# Reading a minibinder interface on an NTF2 family protein

The target is a nuclear transport factor 2 family protein from Pseudomonadota. The site is mostly helical, with adjoining loop and strand residues, and the binder is a 64-residue miniprotein. Every structure here is modelled, and each effect on binding comes from calculation rather than experiment.

Target sequence: MPMLNGISEGSLVSELAQLSLIKTARQTDANLALVKSTYEGNSSAENAKNLQHALASDARWTEAAGFPYAGTYVGFSAIATKVFARLETEWDNYRVDIEDYVAQGDKVFAFGTYSGTYVKTGKYFSARVAHLWKIHSGKIVSFEQFVDSHTVVNIM

Starting binder: LKKYNDFTPEEKDAWLAAVFIIAKKKKKNPKYRSMSKEEFDKAMEEFMKKFQEQGEEYLKKLRI

Co-folded model of the target and the binder:
């Protein structure tokens, strides 16, 4: 490299490390924005549509053990039919209120509170929840729910 | 018959709308709450056939 006389190898390595950190930070910011779009739309329908477009075709979606819809679902069609449709049918005003996000690398962690009323019993619940999202190449490849499932099941 | 992953973007949007249409019907009418997976899959296939034949006009007929 004919231009190395003005730049030490140690200085070049330092500049490449800086560029790599900037690229990683931009990817993390994009991952966070992608995940936010699945919560912060103007309606549940918009949020579901944003998720539909954001998911990898083989994304793995895990609902916590003990939760009424517990299991791992693969791909948007399974998630929509086995989770979202049931939430729509079985609950009144089922919602997640996200308090904050923590993002690092390929992970976004969202936490907050679920609430809703179970139609069959008419009983209201409020339970703390966290979601772990993993993103690869701008697509969501996995989701895992962590939730106080006892509080939910207790009012069903 | 196409699988969900082979749908066009427009077909995927219609498919998602149909999922929620059926879910809302089940909520409002308890007799639909016993719908089996096979009955659901058949209803979705029929919806998608009509959407593929009629496009957006089918959605307008349903007053969704």
């Amino acid at each position: 490299m004919p231009m190395l006389n003005g730049i030490s190898e140690g200085s070049l390595v330092s500049e490449l490390a800086q560029l790599s950190l900037i690229k990683t930070a931009r990817q993390t910011d994009a991952n966070l924005a992608l995940v936010k779009s699945t919560y912060e739309g103007n309606s549940s329908a918009e949020n579901a549509k944003n998720l539909q477009h954001a998911l990898a075709s083989d994304a793995r979606w895990t609902e916590a053990a003990g939760f009424p819809y517990a299991g791992t679902y693969v791909g948007f069609s399974a998630i929509a039919t086995k989770v979202f449709a049931r939430l729509e049918t079985e609950w009144d005003n089922y919602r997640v209120d996200i308090e904050d996000y923590v993002a690092q690398g390929d992970k976004v962690f969202a936490f907050g509170t679920y609430s809703g009323t179970y139609v069959k019993t008419g009983k209201y619940f409020s339970a703390r929840v966290a979601h772990l999202w993993k993103i690869h190449s701008g697509k969501i490849v996995s989701f895992e729910q962590f939730v106080d499932s006892h509080t939910v099941v207790n009012i069903m | 018959l196409k699988k969900y992953n082979d749908f066009t973007p427009e077909e995927k949007d219609a498919w998602l709308a149909a999922v929620f249409i059926i879910a809302k019907k089940k909520k409002k009418n308890p007799k639909y709450r016993s719908m089996s997976k096979e009955e659901f899959d058949k209803a979705m296939e029929e919806f998608m056939k009509k959407f593929q034949e009629q496009g957006e006009e089918y959605l307008k007929k349903l007053r969704i």

Each candidate adds mutations to the reference, the best design so far, and is compared with it. Mutated residues belong to the binder, and the residues they touch belong to the target.

## The face of the first helix

Q: Ala23 packs against Ala85 and Glu88, and its backbone hydrogen-bonds to Thr89; Phe40 rests on Thr81. What follows from Ala23 to Phe with Phe40 to Leu?

A: Predicted affinity falls sharply, and no reliable pose emerges. A ring may not fit where the helix approaches so closely. The starting binder remains the reference.

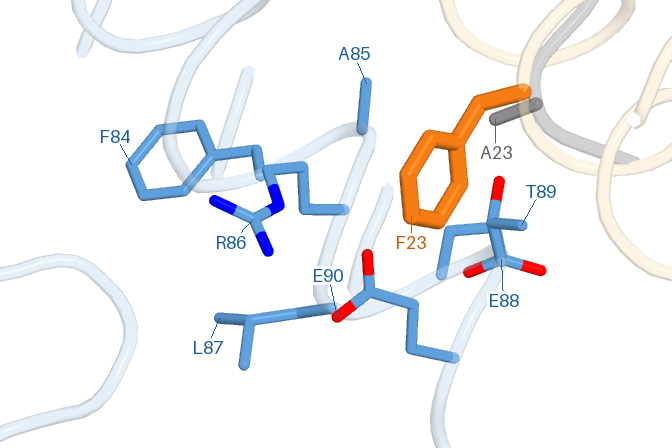
Ala23 to Phe, overlaid on the reference pose near target Ala85, Glu88 and Thr89, with the old side chain gray, the new one orange and target residues blue. Here and below, any dashes link polar atoms that lie close in one sampled model; the discussion ignores those that don't recur across predictions.

Q: Leu16 lies against Ala48, Lys49, Gln52 and Phe76, and Phe20 against Ala48, Phe84 and Glu88. How does Leu16 to Asp with Phe20 to Tyr fare?

A: It ranks far worse, with an uncertain placement. Burying a carboxylate or hydroxyl in this largely nonpolar patch probably costs favorable contacts with water.

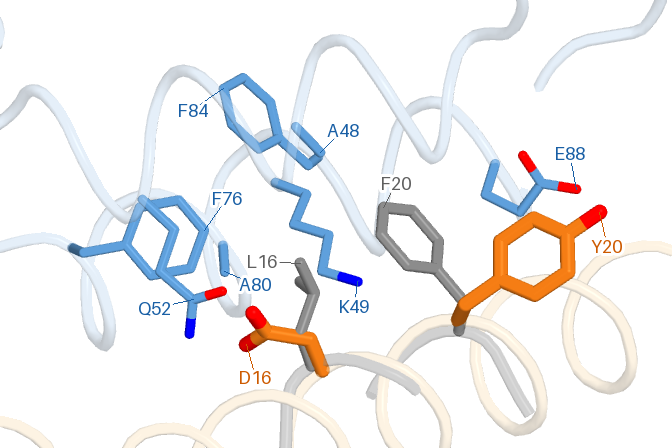
Leu16 to Asp and Phe20 to Tyr, overlaid on the reference pose near target Ala48, Phe76 and Phe84.

Q: Asp13 forms a salt bridge with Lys49. Lys27 forms one with Asp92, packs on Thr89 and hydrogen-bonds to Trp91's backbone. What about Asp13 to Tyr with Lys27 to Tyr?

A: Computed binding goes far down, leaving no dependable pose. Neutral tyrosines cannot replace either charge pair, a likely cause.

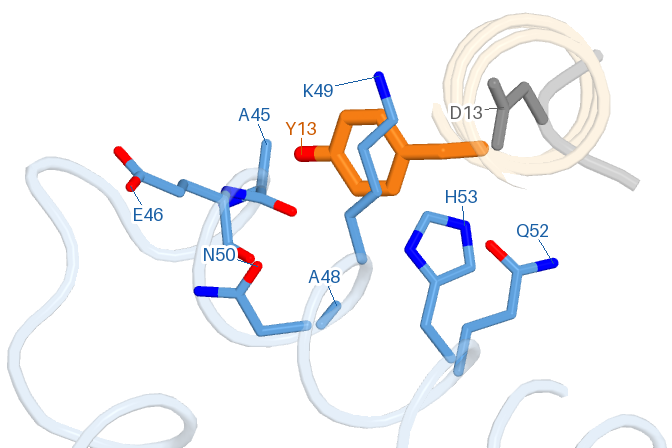
Asp13 to Tyr, overlaid on the reference pose near target Lys49, Gln52 and His53.

Q: Leu16 and Phe20 cover target Phe76 and Phe84. What do Leu16 to Thr and Phe20 to Ile do?

A: They are predicted to be very damaging, and the docking is uncertain. Both replacements are smaller and beta-branched, so they may underfill the patch and weaken the helix.

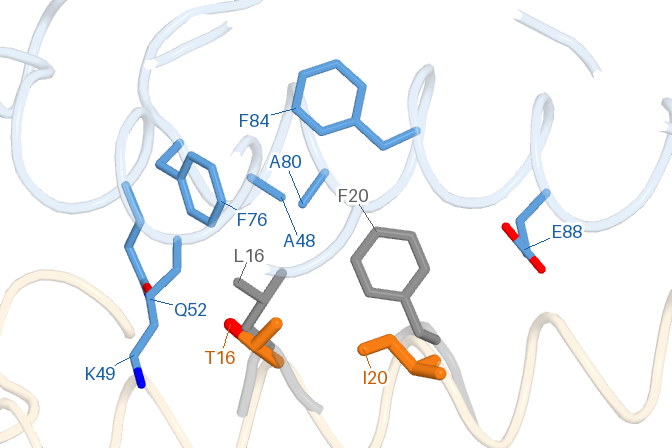
Leu16 to Thr and Phe20 to Ile, overlaid on the reference pose near target Ala48, Phe76 and Phe84.

## The N-terminal loop and its partners

Q: Tyr4 hydrogen-bonds to Gln52 and packs on Phe76 and Ser77, while Ala23 sits against Ala85. How does Tyr4 to Ser with Ala23 to Ser rank?

A: Far worse, without a trustworthy pose. Serine probably cannot span tyrosine's contacts, and at position 23 it adds polarity to a close fit.

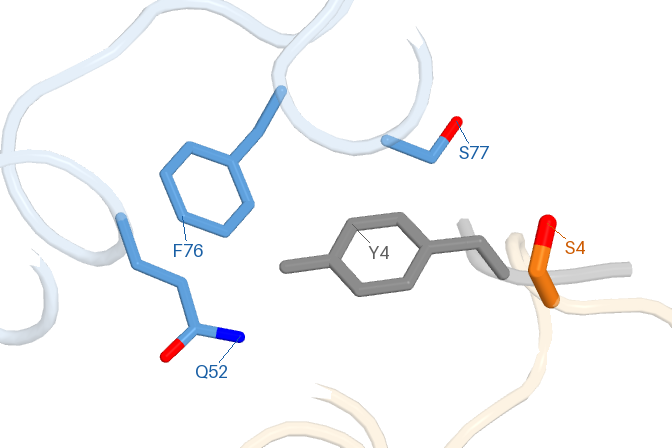
Tyr4 to Ser, overlaid on the reference pose near target Gln52, Phe76 and Ser77.

Q: Tyr4 bonds to Gln52, and Lys27 pairs with Asp92. What happens with Tyr4 to Phe and Lys27 to Glu?

A: The pair is expected to hurt badly, and no pose is convincing. Phenylalanine lacks the hydroxyl, while glutamate may repel target Asp92; their shares cannot be separated.

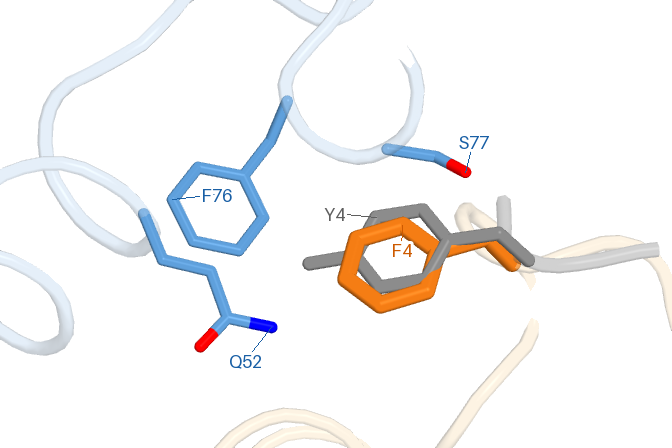
Tyr4 to Phe beside target Gln52, Phe76 and Ser77.

Q: Tyr4 and Leu16 both touch Gln52 and Phe76. What comes of Tyr4 to Asn with Leu16 to Thr?

A: Predicted affinity falls steeply. Asn4 only grazes Gln52, while Thr16 hydrogen-bonds to it and keeps leucine's other partners. Binder Val19 and Phe20 gain packing, but Asp13 loses its salt bridge. The additions apparently cannot offset the missing ring and charge pair.

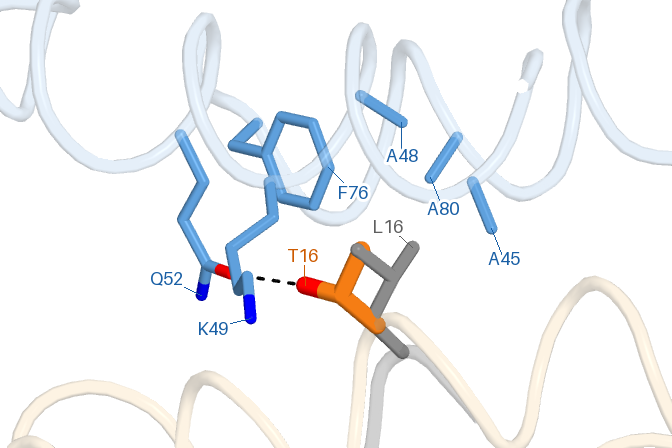
Leu16 to Thr among target Ala48, Lys49, Gln52 and Phe76.

## Contacts across the three helices

Q: Ala23 packs beside Glu88, and Arg33 just brushes Val119. What is the effect of Ala23 to Glu with Arg33 to Val?

A: Computed binding goes down heavily, with no secure placement. Glutamate plausibly crowds the site and repels target Glu88.

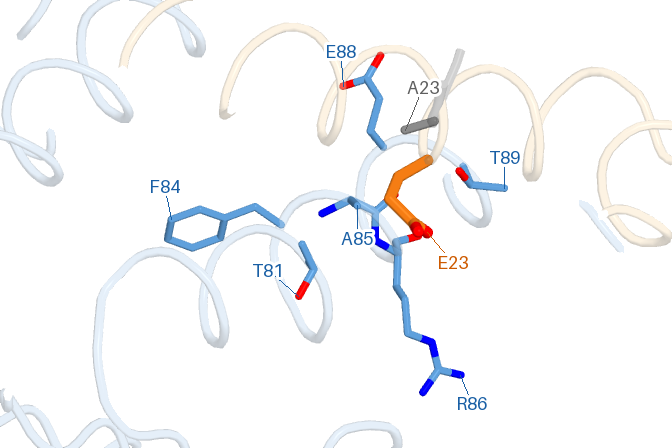
Ala23 to Glu, overlaid on the reference pose near target Ala85, Glu88 and Thr89.

Q: Asp13 pairs with Lys49, and Phe20 meets Phe84. How do Asp13 to Gly and Phe20 to Leu perform?

A: They rank much worse and give no reliable pose. Glycine removes the charge and may loosen the helix; leucine offers less surface than the ring.

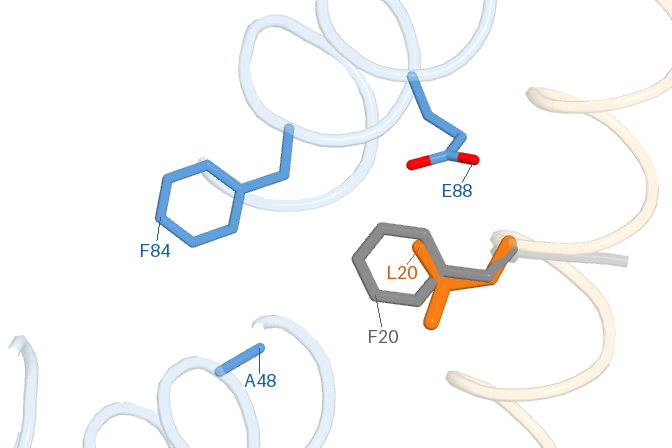
Phe20 to Leu, overlaid on the reference pose near target Ala48, Phe84 and Glu88.

Q: Trp15 covers Phe76, Ser77, Ala80 and Thr81, the last shared with binder Phe40. What about Trp15 to Ser with Phe40 to Gln?

A: This is predicted to be severely damaging. The binder shifts: Ser15 has no lasting contact, Gln40 skims Lys120, and binder Lys12 loses its backbone bond to Gln52. New contacts with target Thr89 and Lys120 seem a poor exchange for two aromatic rings.

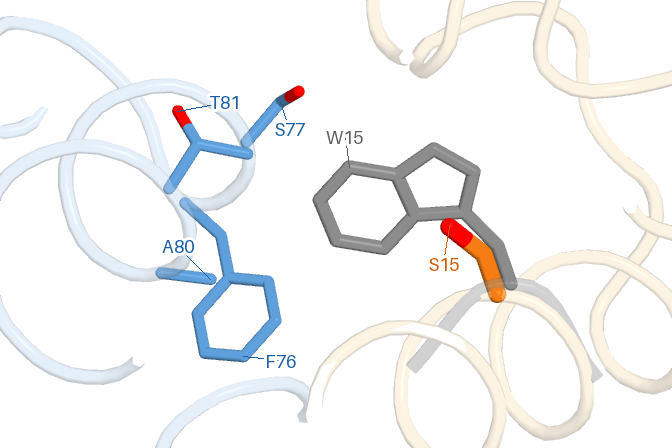
Trp15 to Ser beside target Phe76, Ser77, Ala80 and Thr81.

Q: Asp13 faces Lys49, and Ala23 faces Glu88. Where does Asp13 to Lys with Ala23 to Glu land?

A: It ranks far worse, its pose unresolved. Each mutation puts like charges together, probably causing repulsion.

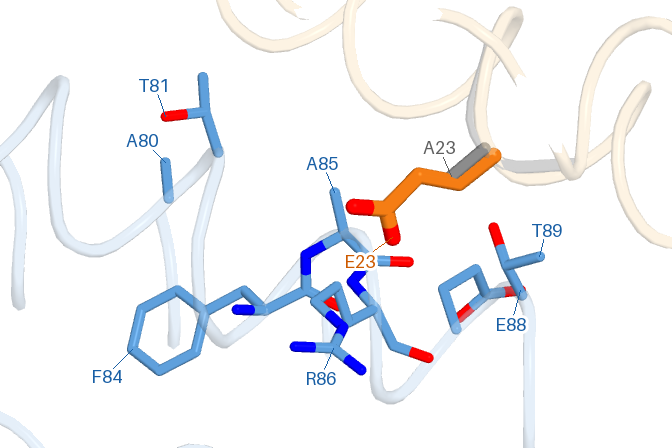
Ala23 to Glu, overlaid on the reference pose near target Ala85, Glu88 and Thr89.

## Around target Gln52 and His53

Q: Leu16 packs against Lys49 and Phe76; Val19 lightly touches Ala80, Thr81 and Ala85. What follows from Leu16 to Arg with Val19 to Met?

A: Predicted affinity falls greatly, and the placement is doubtful. Arginine brings positive charge near target Lys49, and both longer side chains may crowd the interface.

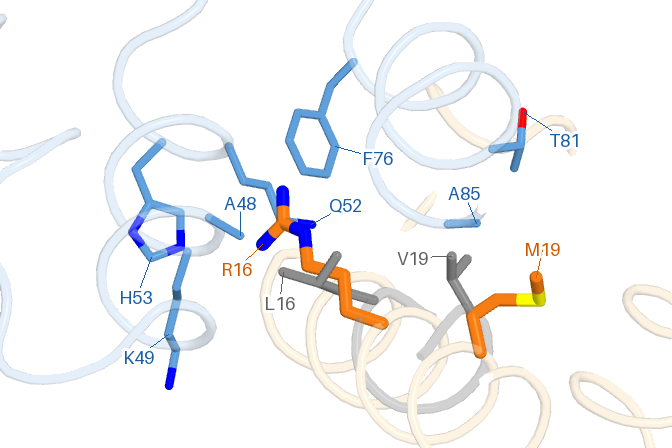
Leu16 to Arg and Val19 to Met, overlaid on the reference pose near target Lys49, Phe76 and Ala85.

Q: Leu16 nestles against Gln52 and Phe76, and Ala23 against Ala85. How do Leu16 to Tyr and Ala23 to Leu fare?

A: They are expected to hurt greatly, with no credible pose. Extra bulk at both positions could hold the helix off the target.

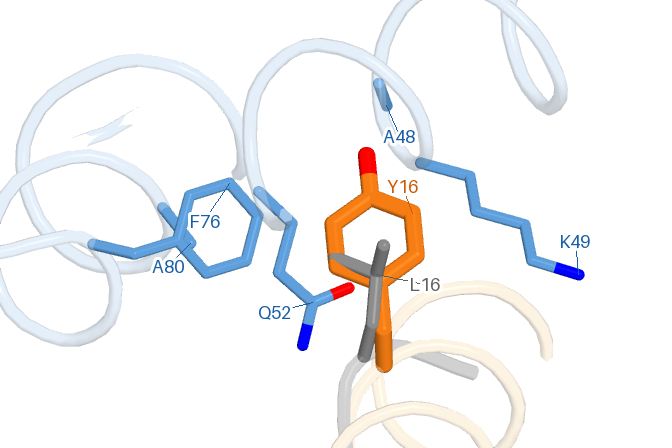
Leu16 to Tyr among target Ala48, Lys49, Gln52 and Phe76.

Q: Asp13 bridges to Lys49, and Phe40 rests on Thr81. What happens with Asp13 to Glu and Phe40 to Tyr?

A: Computed binding goes up, and this candidate becomes the reference. Glu13 keeps the salt bridge, packs on Lys49 and hydrogen-bonds to His53, while Tyr40 only grazes Thr81. Glutamate's longer reach with the same charge may explain the gain, though neither mutation is tested alone.

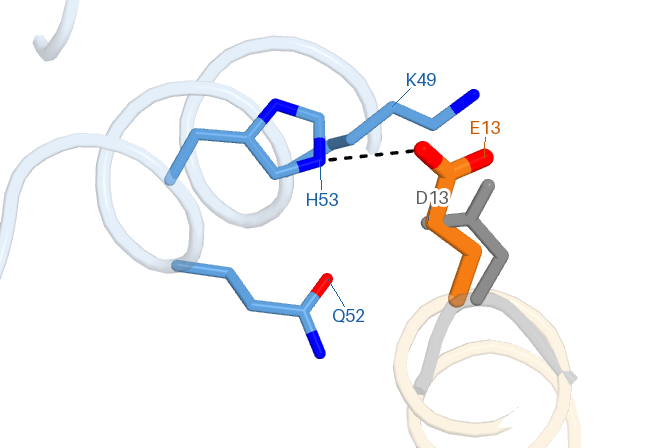
Asp13 to Glu beside target Lys49, Gln52 and His53.

Q: Pro9 has no lasting target contact, and Lys26 just brushes Thr89. What do Pro9 to Lys and Lys26 to Met do?

A: Predicted affinity rises sharply, so both join Glu13 and Tyr40 in the new reference. Lys9 packs on His53, while Met26 still only brushes Thr89. Binder Glu13, Arg33 and Lys37 gain contacts with His53, Val119 and Tyr73 respectively, and Leu16 leaves Lys49. The binder may settle more fully onto the site, but neither mutation can be credited alone.

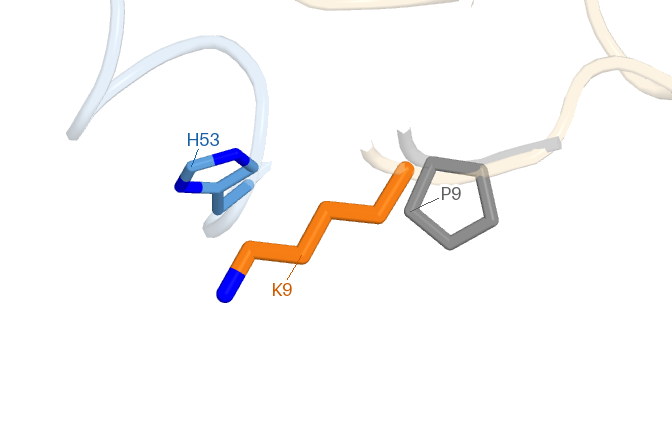
Pro9 to Lys beside target His53.

Q: Leu16 now packs on Ala48, Gln52 and Phe76, and Tyr32 skims Thr89. How does Leu16 to His with Tyr32 to Ile rank?

A: Much worse. His16 keeps those partners and adds a hydrogen bond to Gln52, while Ile32 makes no lasting contact. Binder Arg33 gains a backbone bond to Lys120, but Lys37 leaves Tyr73 and Glu13 stops packing on His53. Those losses may outweigh the new bonds.

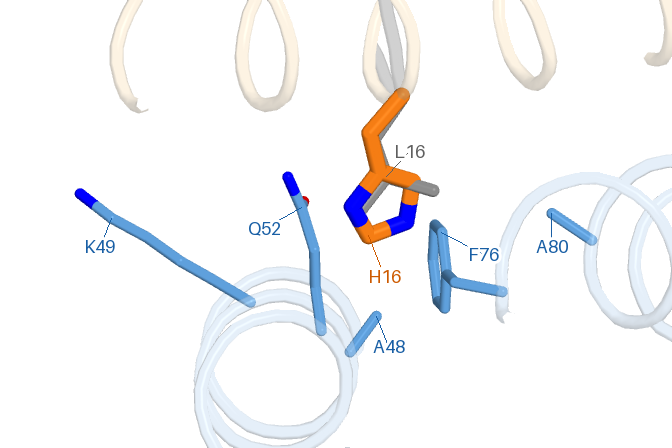
Leu16 to His among target Ala48, Gln52 and Phe76.

Q: Tyr4 touches Gln52, Phe76 and Ser77, and Phe20 touches Phe84 and Glu88. What about Tyr4 to Asn with Phe20 to Pro?

A: Computed binding goes far down, without a dependable pose. Two rings disappear, and proline probably disrupts the helix.

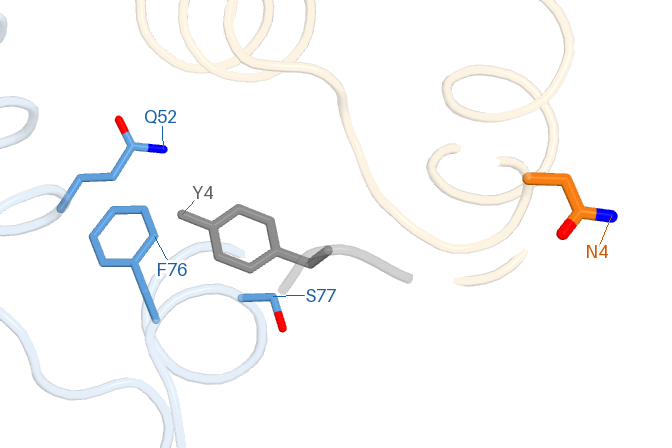
Tyr4 to Asn, overlaid on the reference pose near target Gln52, Phe76 and Ser77.

## The whole interface

The best design carries Pro9 to Lys, Asp13 to Glu, Lys26 to Met and Phe40 to Tyr. It ranks far better than the start, with a confidently predicted interface.

Final binder: LKKYNDFTKEEKEAWLAAVFIIAKKMKKNPKYRSMSKEEYDKAMEEFMKKFQEQGEEYLKKLRI

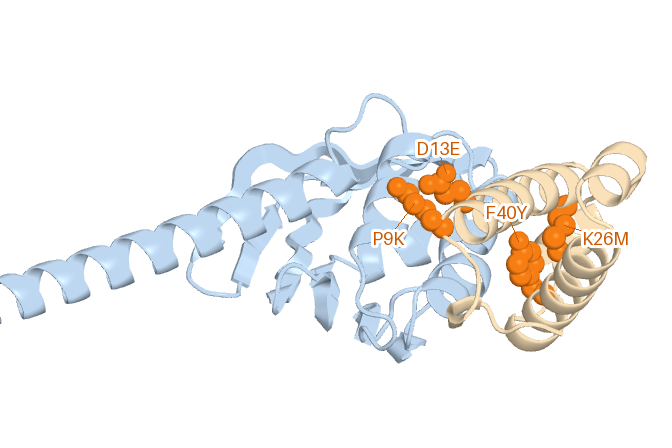
The final complex, with the target pale blue, the binder pale orange and the changed side chains as orange spheres.

Because mutations come in pairs, preferences at single positions remain inferences. The predictions favor a hydrophobic core of binder Tyr4, Trp15, Leu16 and Phe20 over target Phe76, Phe84 and their neighbors. They also favor a small Ala23 against target Ala85 and Glu88.

At the edges, they favor Lys27 opposite target Asp92, an acidic Glu13 reaching Lys49 and His53, and Lys9 packed on His53. Position 40 appears to suit an aromatic: in the final model, Tyr40 packs on target Ala85, Arg86 and Thr89, hydrogen-bonding to Thr89 and the Ala85 backbone. Binder Arg33 and Lys37 extend the interface to Val119 and Tyr73.

The predictions argue against shrinking the aromatic core, replacing Leu16 with polar or bulkier residues, enlarging Ala23, and removing or reversing the charges at binder positions 13 and 27.